Interviewer: The target is a HAD hydrolase-like protein from Flavobacterium sp.: PNPIIFQHALDLAQAQKENSIMIGDCLEADVQGALDFGIDAVFFNPNKEISPKGIIEINHLLALKNYL

The starting nanobody, numbered sequentially along its chain, is: QVQLQESGGGLVQAGGSLKLSCTASGLTSSINILGWFRQIARKKREFVASIEISDGSTNYLDSVKGRFIISRDDAKNTLYLQMNSLKPEDTAVYYCAALPFVRIGSGILIITYWGQGTQVTVSS

Co-folded model of the target and the binder:
Amino acid sequence: PNPIIFQHALDLAQAQKENSIMIGDCLEADVQGALDFGIDAVFFNPNKEISPKGIIEINHLLALKNYL
Amino acid sequence: QVQLQESGGGLVQAGGSLKLSCTASGLTSSINILGWFRQIARKKREFVASIEISDGSTNYLDSVKGRFIISRDDAKNTLYLQMNSLKPEDTAVYYCAALPFVRIGSGILIITYWGQGTQVTVSS
Repeated sequence: PNPIIFQHALDLAQAQKENSIMIGDCLEADVQGALDFGIDAVFFNPNKEISPKGIIEINHLLALKNYL
Repeated sequence: QVQLQESGGGLVQAGGSLKLSCTASGLTSSINILGWFRQIARKKREFVASIEISDGSTNYLDSVKGRFIISRDDAKNTLYLQMNSLKPEDTAVYYCAALPFVRIGSGILIITYWGQGTQVTVSS
């Protein structure tokens, strides 16, 4: 399932897990999928919905500079 | 292979200026953001300045705003950081960064390529 998508994207971009970070607005597919695969992930939560503990979240994209 | 190479660092007296350069090669994807980060010994790398390729918009760390100017020269494939009114607190290793974005489903994979760093030392 989700691991193949992430590995394929890394291969196409000639990137490694260690220099990649996933941003997504879907906790299950984007954020948890990336974390399970071993890529750092940030939840894009502009509406400030309740989210699980331990998940890094941002509500605007410029905040990403703090997690690079 | 993506390679970023910084130059222009050195020793400068407080109040002085330096201009850093970063050349990029081997980019196979379009880059969305170019930027500068710095690392003070034993601290986490901190954001300094960025420029968005699509519209040229810039962002700066509050403490350098008005003193540092990020720019690029597309013809030379070079990113610059003009650093004016330098303070001892600006002493750090400065890193160039290139950030391509790759869409995966509804999310975005952001990749960061780093240069090797150039030392800037500001003496009092």

Every structure and binding effect here is inferred by computation, not measured.

What does G to D at binder position 107 do? This CDR3 glycine only grazes target M22, I23, G24 and D30.

Designer: The substitution is computed to be unfavorable against the reference, our best design so far, and no reliable pose emerges. Aspartate may crowd the site or repel target D30.

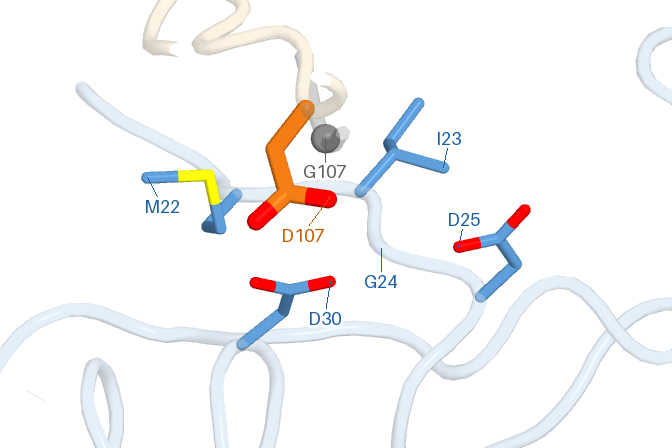
G to D at 107 near target M22, I23, G24 and D30, with the old side chain gray, the new one orange and target residues blue. In every panel, a dashed line is a polar contact in that particular model; a bond that most other predictions lack is treated as absent in the text.

Interviewer: And L to G at position 109, also in CDR3? The leucine rests against target S20, M22 and I39.

Designer: That variant is predicted to bind more weakly, with no dependable placement. Glycine probably leaves a hydrophobic patch uncovered and makes the loop floppier.

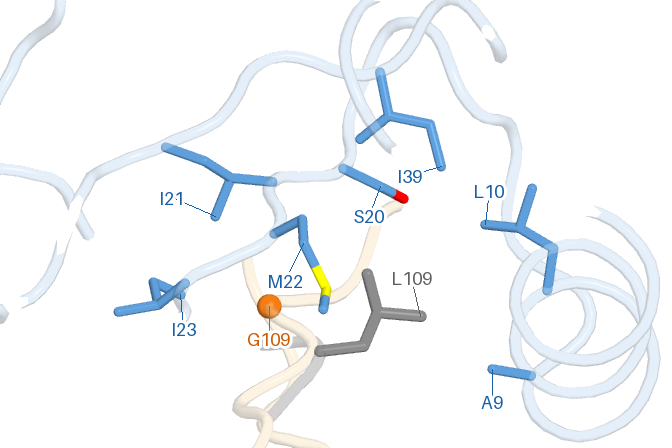
L to G at 109, with target S20, M22 and I39.

Interviewer: Suppose CDR3 takes I to T at position 104 and I to Y at position 108. I104 contacts target F6, A9 and M22, while I108 pairs backbone to backbone with target I23.

Designer: Together they are predicted to be harmful, and the complex is uncertain. Polar threonine may suit that greasy surface poorly, but either substitution could be responsible.

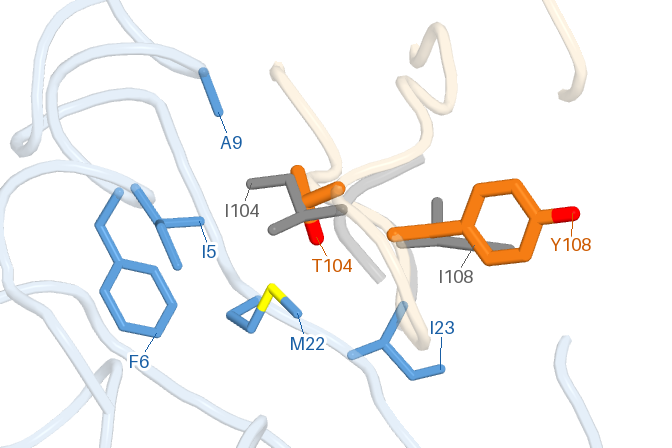
I to T at 104 and I to Y at 108, with target F6, A9, M22 and I23.

Interviewer: What about G to I at position 107, where glycine skims the target strand and D30?

Designer: The reference stays, as this is computed to be unfavorable and yields no trustworthy pose. Since an uncharged residue also fares poorly, I suspect limited room or a backbone shape that needs glycine.

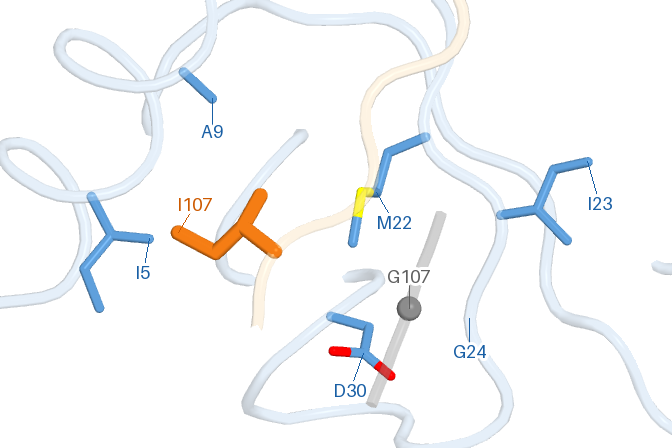
G to I at 107, laid onto the earlier pose, near target M22, I23, G24 and D30.

Interviewer: How about L to I at position 99, a CDR3 residue lying against target L68?

Designer: It is predicted to be harmless but no improvement, so leucine stays. Isoleucine hardly reaches L68, binder I104 loses target M22, and binder Y113 loses its hydrogen bond to target Q14. Those contacts may be individually dispensable.

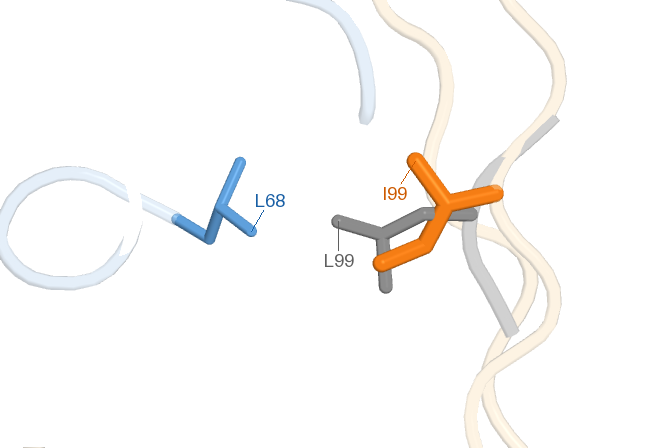
L to I at 99, beside target L68.

Interviewer: Take L to D at position 109, where leucine covers target S20, M22 and I39.

Designer: Weaker binding is predicted, without a credible pose. Burying a charge against methionine and isoleucine would be costly, and like glycine, aspartate gives up the hydrophobic packing.

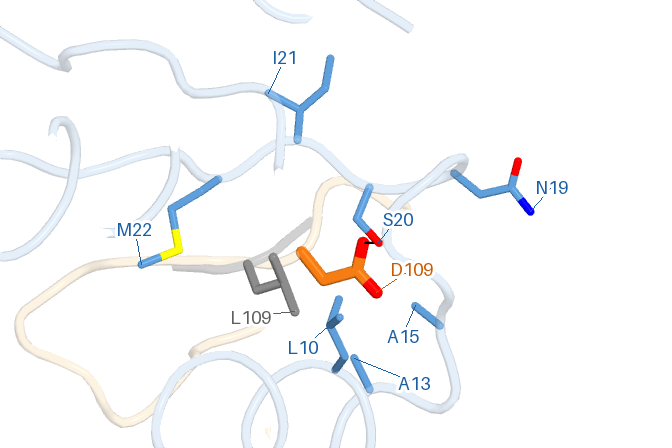
L to D at 109, with target L10, S20 and M22.

Interviewer: What if L to I at position 99 accompanies T to L at position 112? L99 touches target L68, and T112 in CDR3 hydrogen-bonds to target N19, including backbone to backbone.

Designer: The pair is computed to be unfavorable, with no settled pose. Because I99 alone makes little difference, suspicion falls on position 112. Threonine's polarity and strand-favoring shape may suit the pairing with N19 better.

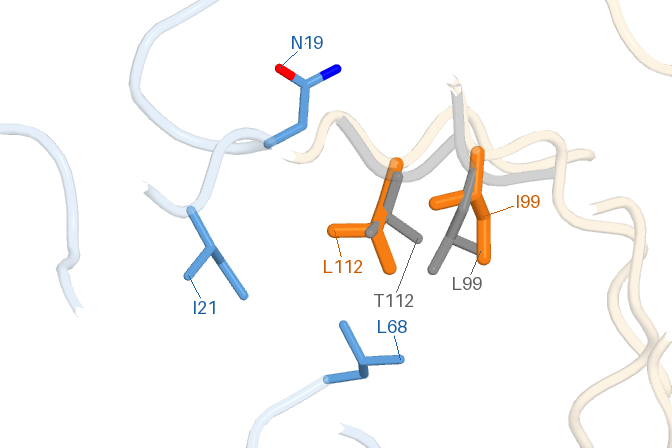
T to L at 112 and L to I at 99, with target N19, I21 and L68.

Interviewer: Consider G to Y at position 107 with L to N at position 109. The glycine brushes target G24 and its neighbors, and the leucine contacts target S20, M22 and I39.

Designer: This combination is predicted to be harmful and cannot be placed reliably. It adds bulk at 107 and polarity at 109, and either could explain the result.

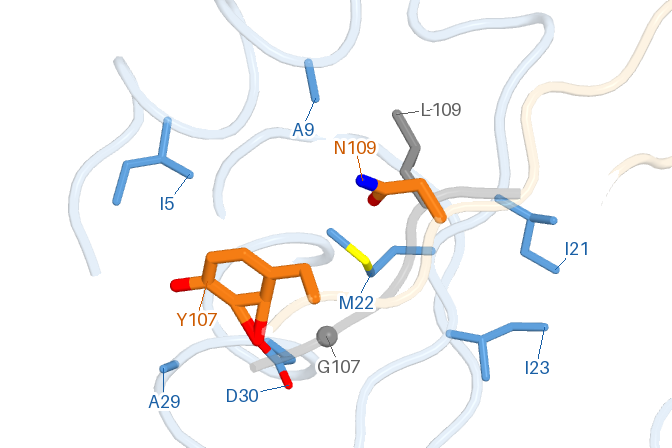
G to Y at 107 and L to N at 109, with target I21, M22, I23 and D30.

Interviewer: And I to N at position 110? This CDR3 isoleucine pairs with the backbone of target I21 and nestles against target I21, I23 and L64.

Designer: The variant is predicted to bind more weakly, and its pose is unresolved. Asparagine could offer the same backbone bonds, but likely fits poorly among three hydrophobic side chains.

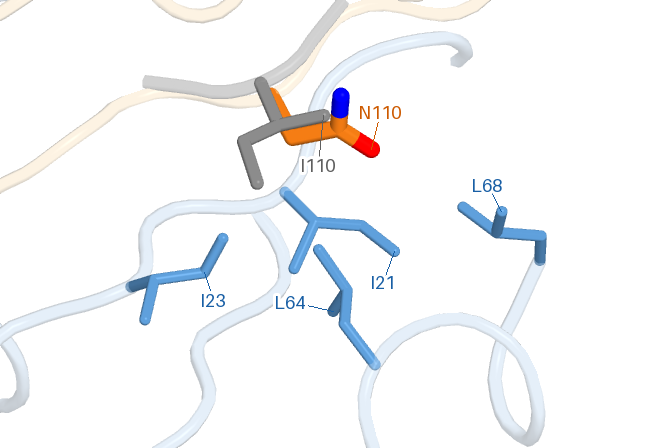
I to N at 110, with target I21, I23 and L64.

Interviewer: What of I to T at position 108 with I to V at position 110? Their backbones pair with target I23 and I21 respectively, and I110 also contacts target I21, I23 and L64.

Designer: These are computed to be favorable, and both enter the reference. All those contacts persist, so they don't explain the gain, and neither substitution can take sole credit. Both new residues are beta-branched, which generally suits strand pairing.

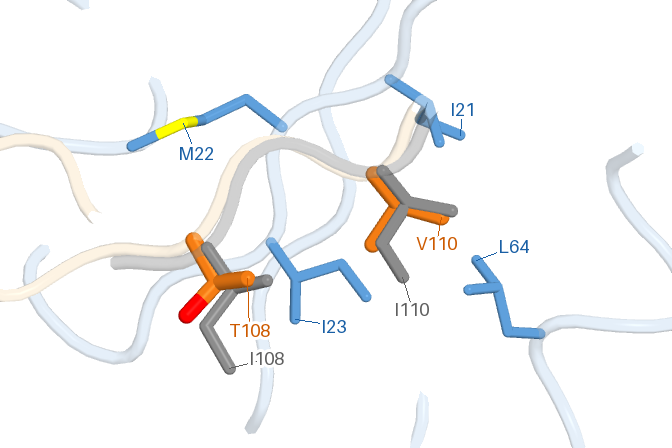
I to T at 108 and I to V at 110, with target I21, I23 and L64.

Interviewer: How does CDR3 respond to I to V at position 104 and I to V at position 111? I104 now contacts target I5, F6, A9 and M22, and I111 contacts target A15.

Designer: Tighter binding is predicted, so both carry forward. V104 keeps I5, F6 and M22, V111 keeps A15, and binder V102 and L109 take over the contact with A9. Smaller side chains may let the loop settle against the target helix, though their contributions can't be separated.

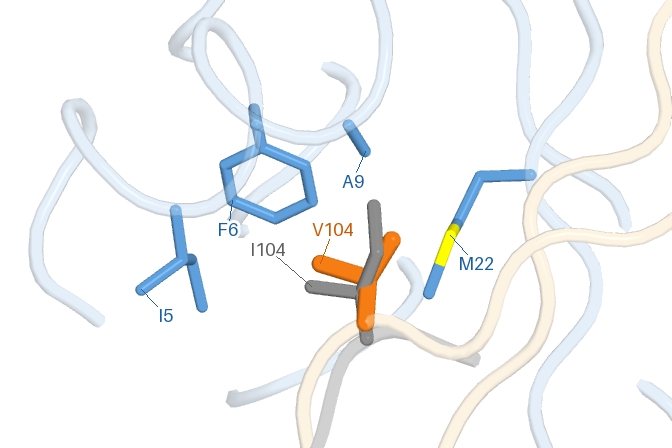
I to V at 104, with target I5, F6, A9 and M22.

Interviewer: Take V to T at position 110 with Y to R at position 113. V110 pairs with target I21 and touches I21, I23 and L64. Y113, in CDR3, hydrogen-bonds to the backbone of target A13 and Q14.

Designer: That is predicted to be severely harmful, leaving no convincing pose. Threonine has valine's shape but would put a hydroxyl in a hydrophobic site, echoing asparagine. The arginine may contribute too.

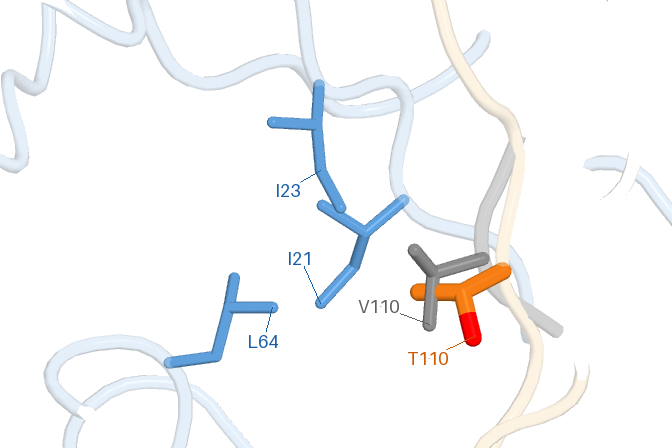
V to T at 110, with target I21, I23 and L64.

Interviewer: What about L to Y at position 99 with G to Y at position 107? L99 sits against target L68, and the G107 backbone now hydrogen-bonds to target D30.

Designer: The variant is computed to be unfavorable. Y99 retains L68, while Y107 trades the hydrogen bond for packing against target I5, F6, M22 and D30. The pose moves: binder F101 gains target I23, L61 and L64, but binder N59, V102 and V104 lose target L62, A9 and I5 respectively. Bulk at 107 may displace the loop, although Y99 could share the blame.

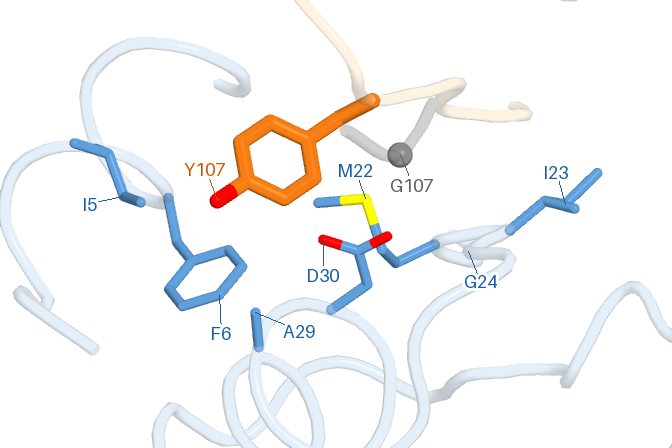
G to Y at 107, with target I5, F6, M22 and D30.

Interviewer: And L to H at position 99, replacing the leucine against target L68?

Designer: Histidine is predicted to be helpful and joins the reference. It still contacts L68, while binder V110 loses its packing on target I21. The contacts offer no clear reason for the gain.

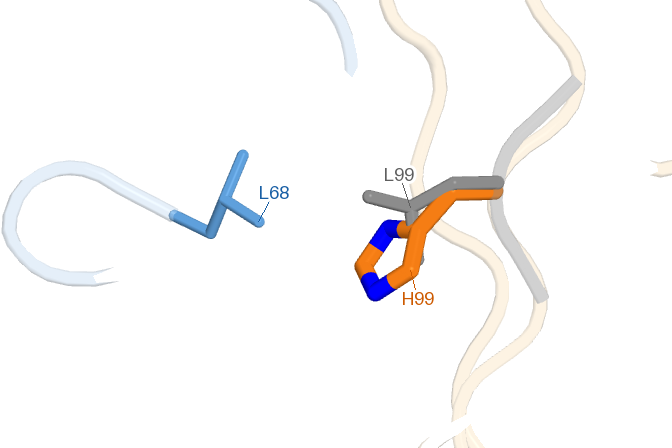
L to H at 99, beside target L68.

Interviewer: What happens with Y to F at position 113, given tyrosine's hydrogen bonds to the backbone of target A13 and Q14?

Designer: This variant is predicted to bind more tightly and becomes the reference. Phenylalanine only skims target A13, Q14 and N19, and binder H99 loses target L68. Perhaps the hydrogen bonds never repay the cost of stripping water from the hydroxyl, but the contacts alone don't account for it.

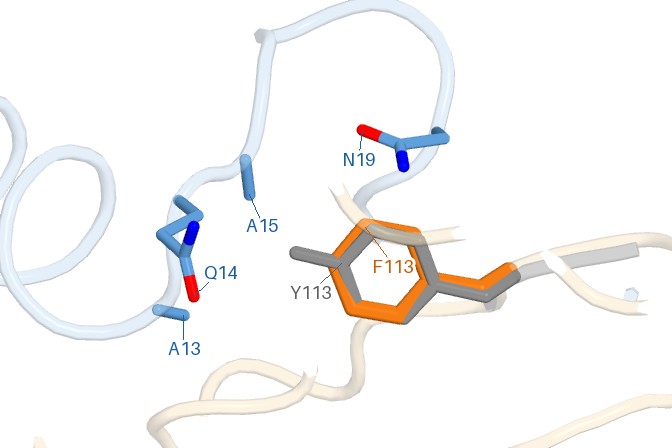
Y to F at 113, with target A13, Q14 and N19.

Interviewer: In this background, what does G to I at position 107 do? The glycine's backbone hydrogen-bonds to target D30.

Designer: It is computed to be strongly unfavorable. Isoleucine contacts target I5, F6, A9 and M22, but the D30 bond disappears and the binder shifts. Binder H99, F101 and V102 gain target L68, I23 and A13 respectively, while CDR1 T28 loses target Q14 and framework F37 loses L68. New hydrophobic contacts apparently cannot compensate for disturbing the loop.

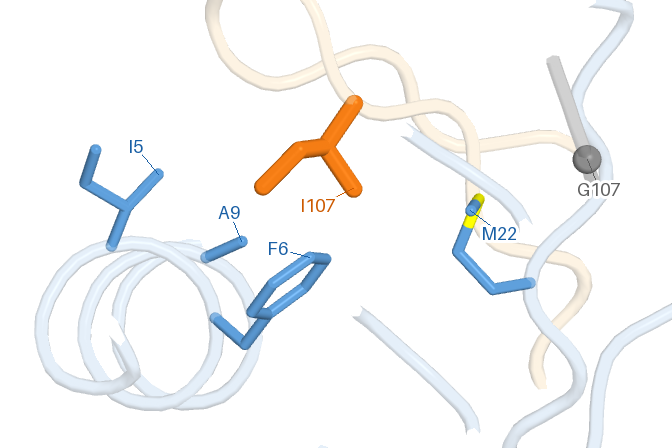
G to I at 107, with the old binder laid onto the new pose, near target I5, F6, A9 and M22.

Interviewer: Which design comes out best overall?

Designer: The one carrying H99, V104, T108, V110, V111 and F113. It is predicted to bind far more tightly than the start, with a moderately confident interface: QVQLQESGGGLVQAGGSLKLSCTASGLTSSINILGWFRQIARKKREFVASIEISDGSTNYLDSVKGRFIISRDDAKNTLYLQMNSLKPEDTAVYYCAAHPFVRVGSGTLVVTFWGQGTQVTVSS

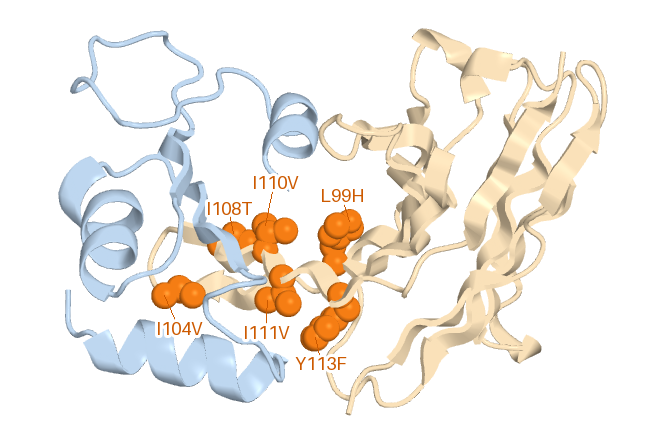
The final complex, with the target pale blue, the binder pale orange and side chains that differ from the start as orange spheres.

Interviewer: What does this target want from a binder?

Designer: The predictions favor a CDR3 that pairs along the target's strand, with binder T108, V110 and T112 bonding to the backbone of target I23, I21 and N19. They favor leucine at 109 against target M22 and I39, and compact hydrophobic side chains at 104, 110 and 111, facing target F6, L64 and A15 respectively. Binder S106 and G107 hydrogen-bond to target D30. Around this core, binder T28, F37, F47 and N59 meet target Q14, L68, K65 and L62. Histidine at 99 and phenylalanine at 113 are preferred for less clear reasons. The predictions argue against replacing G107, removing the side chain at 109, putting polar residues at 109 or 110, and probably against leucine at 112.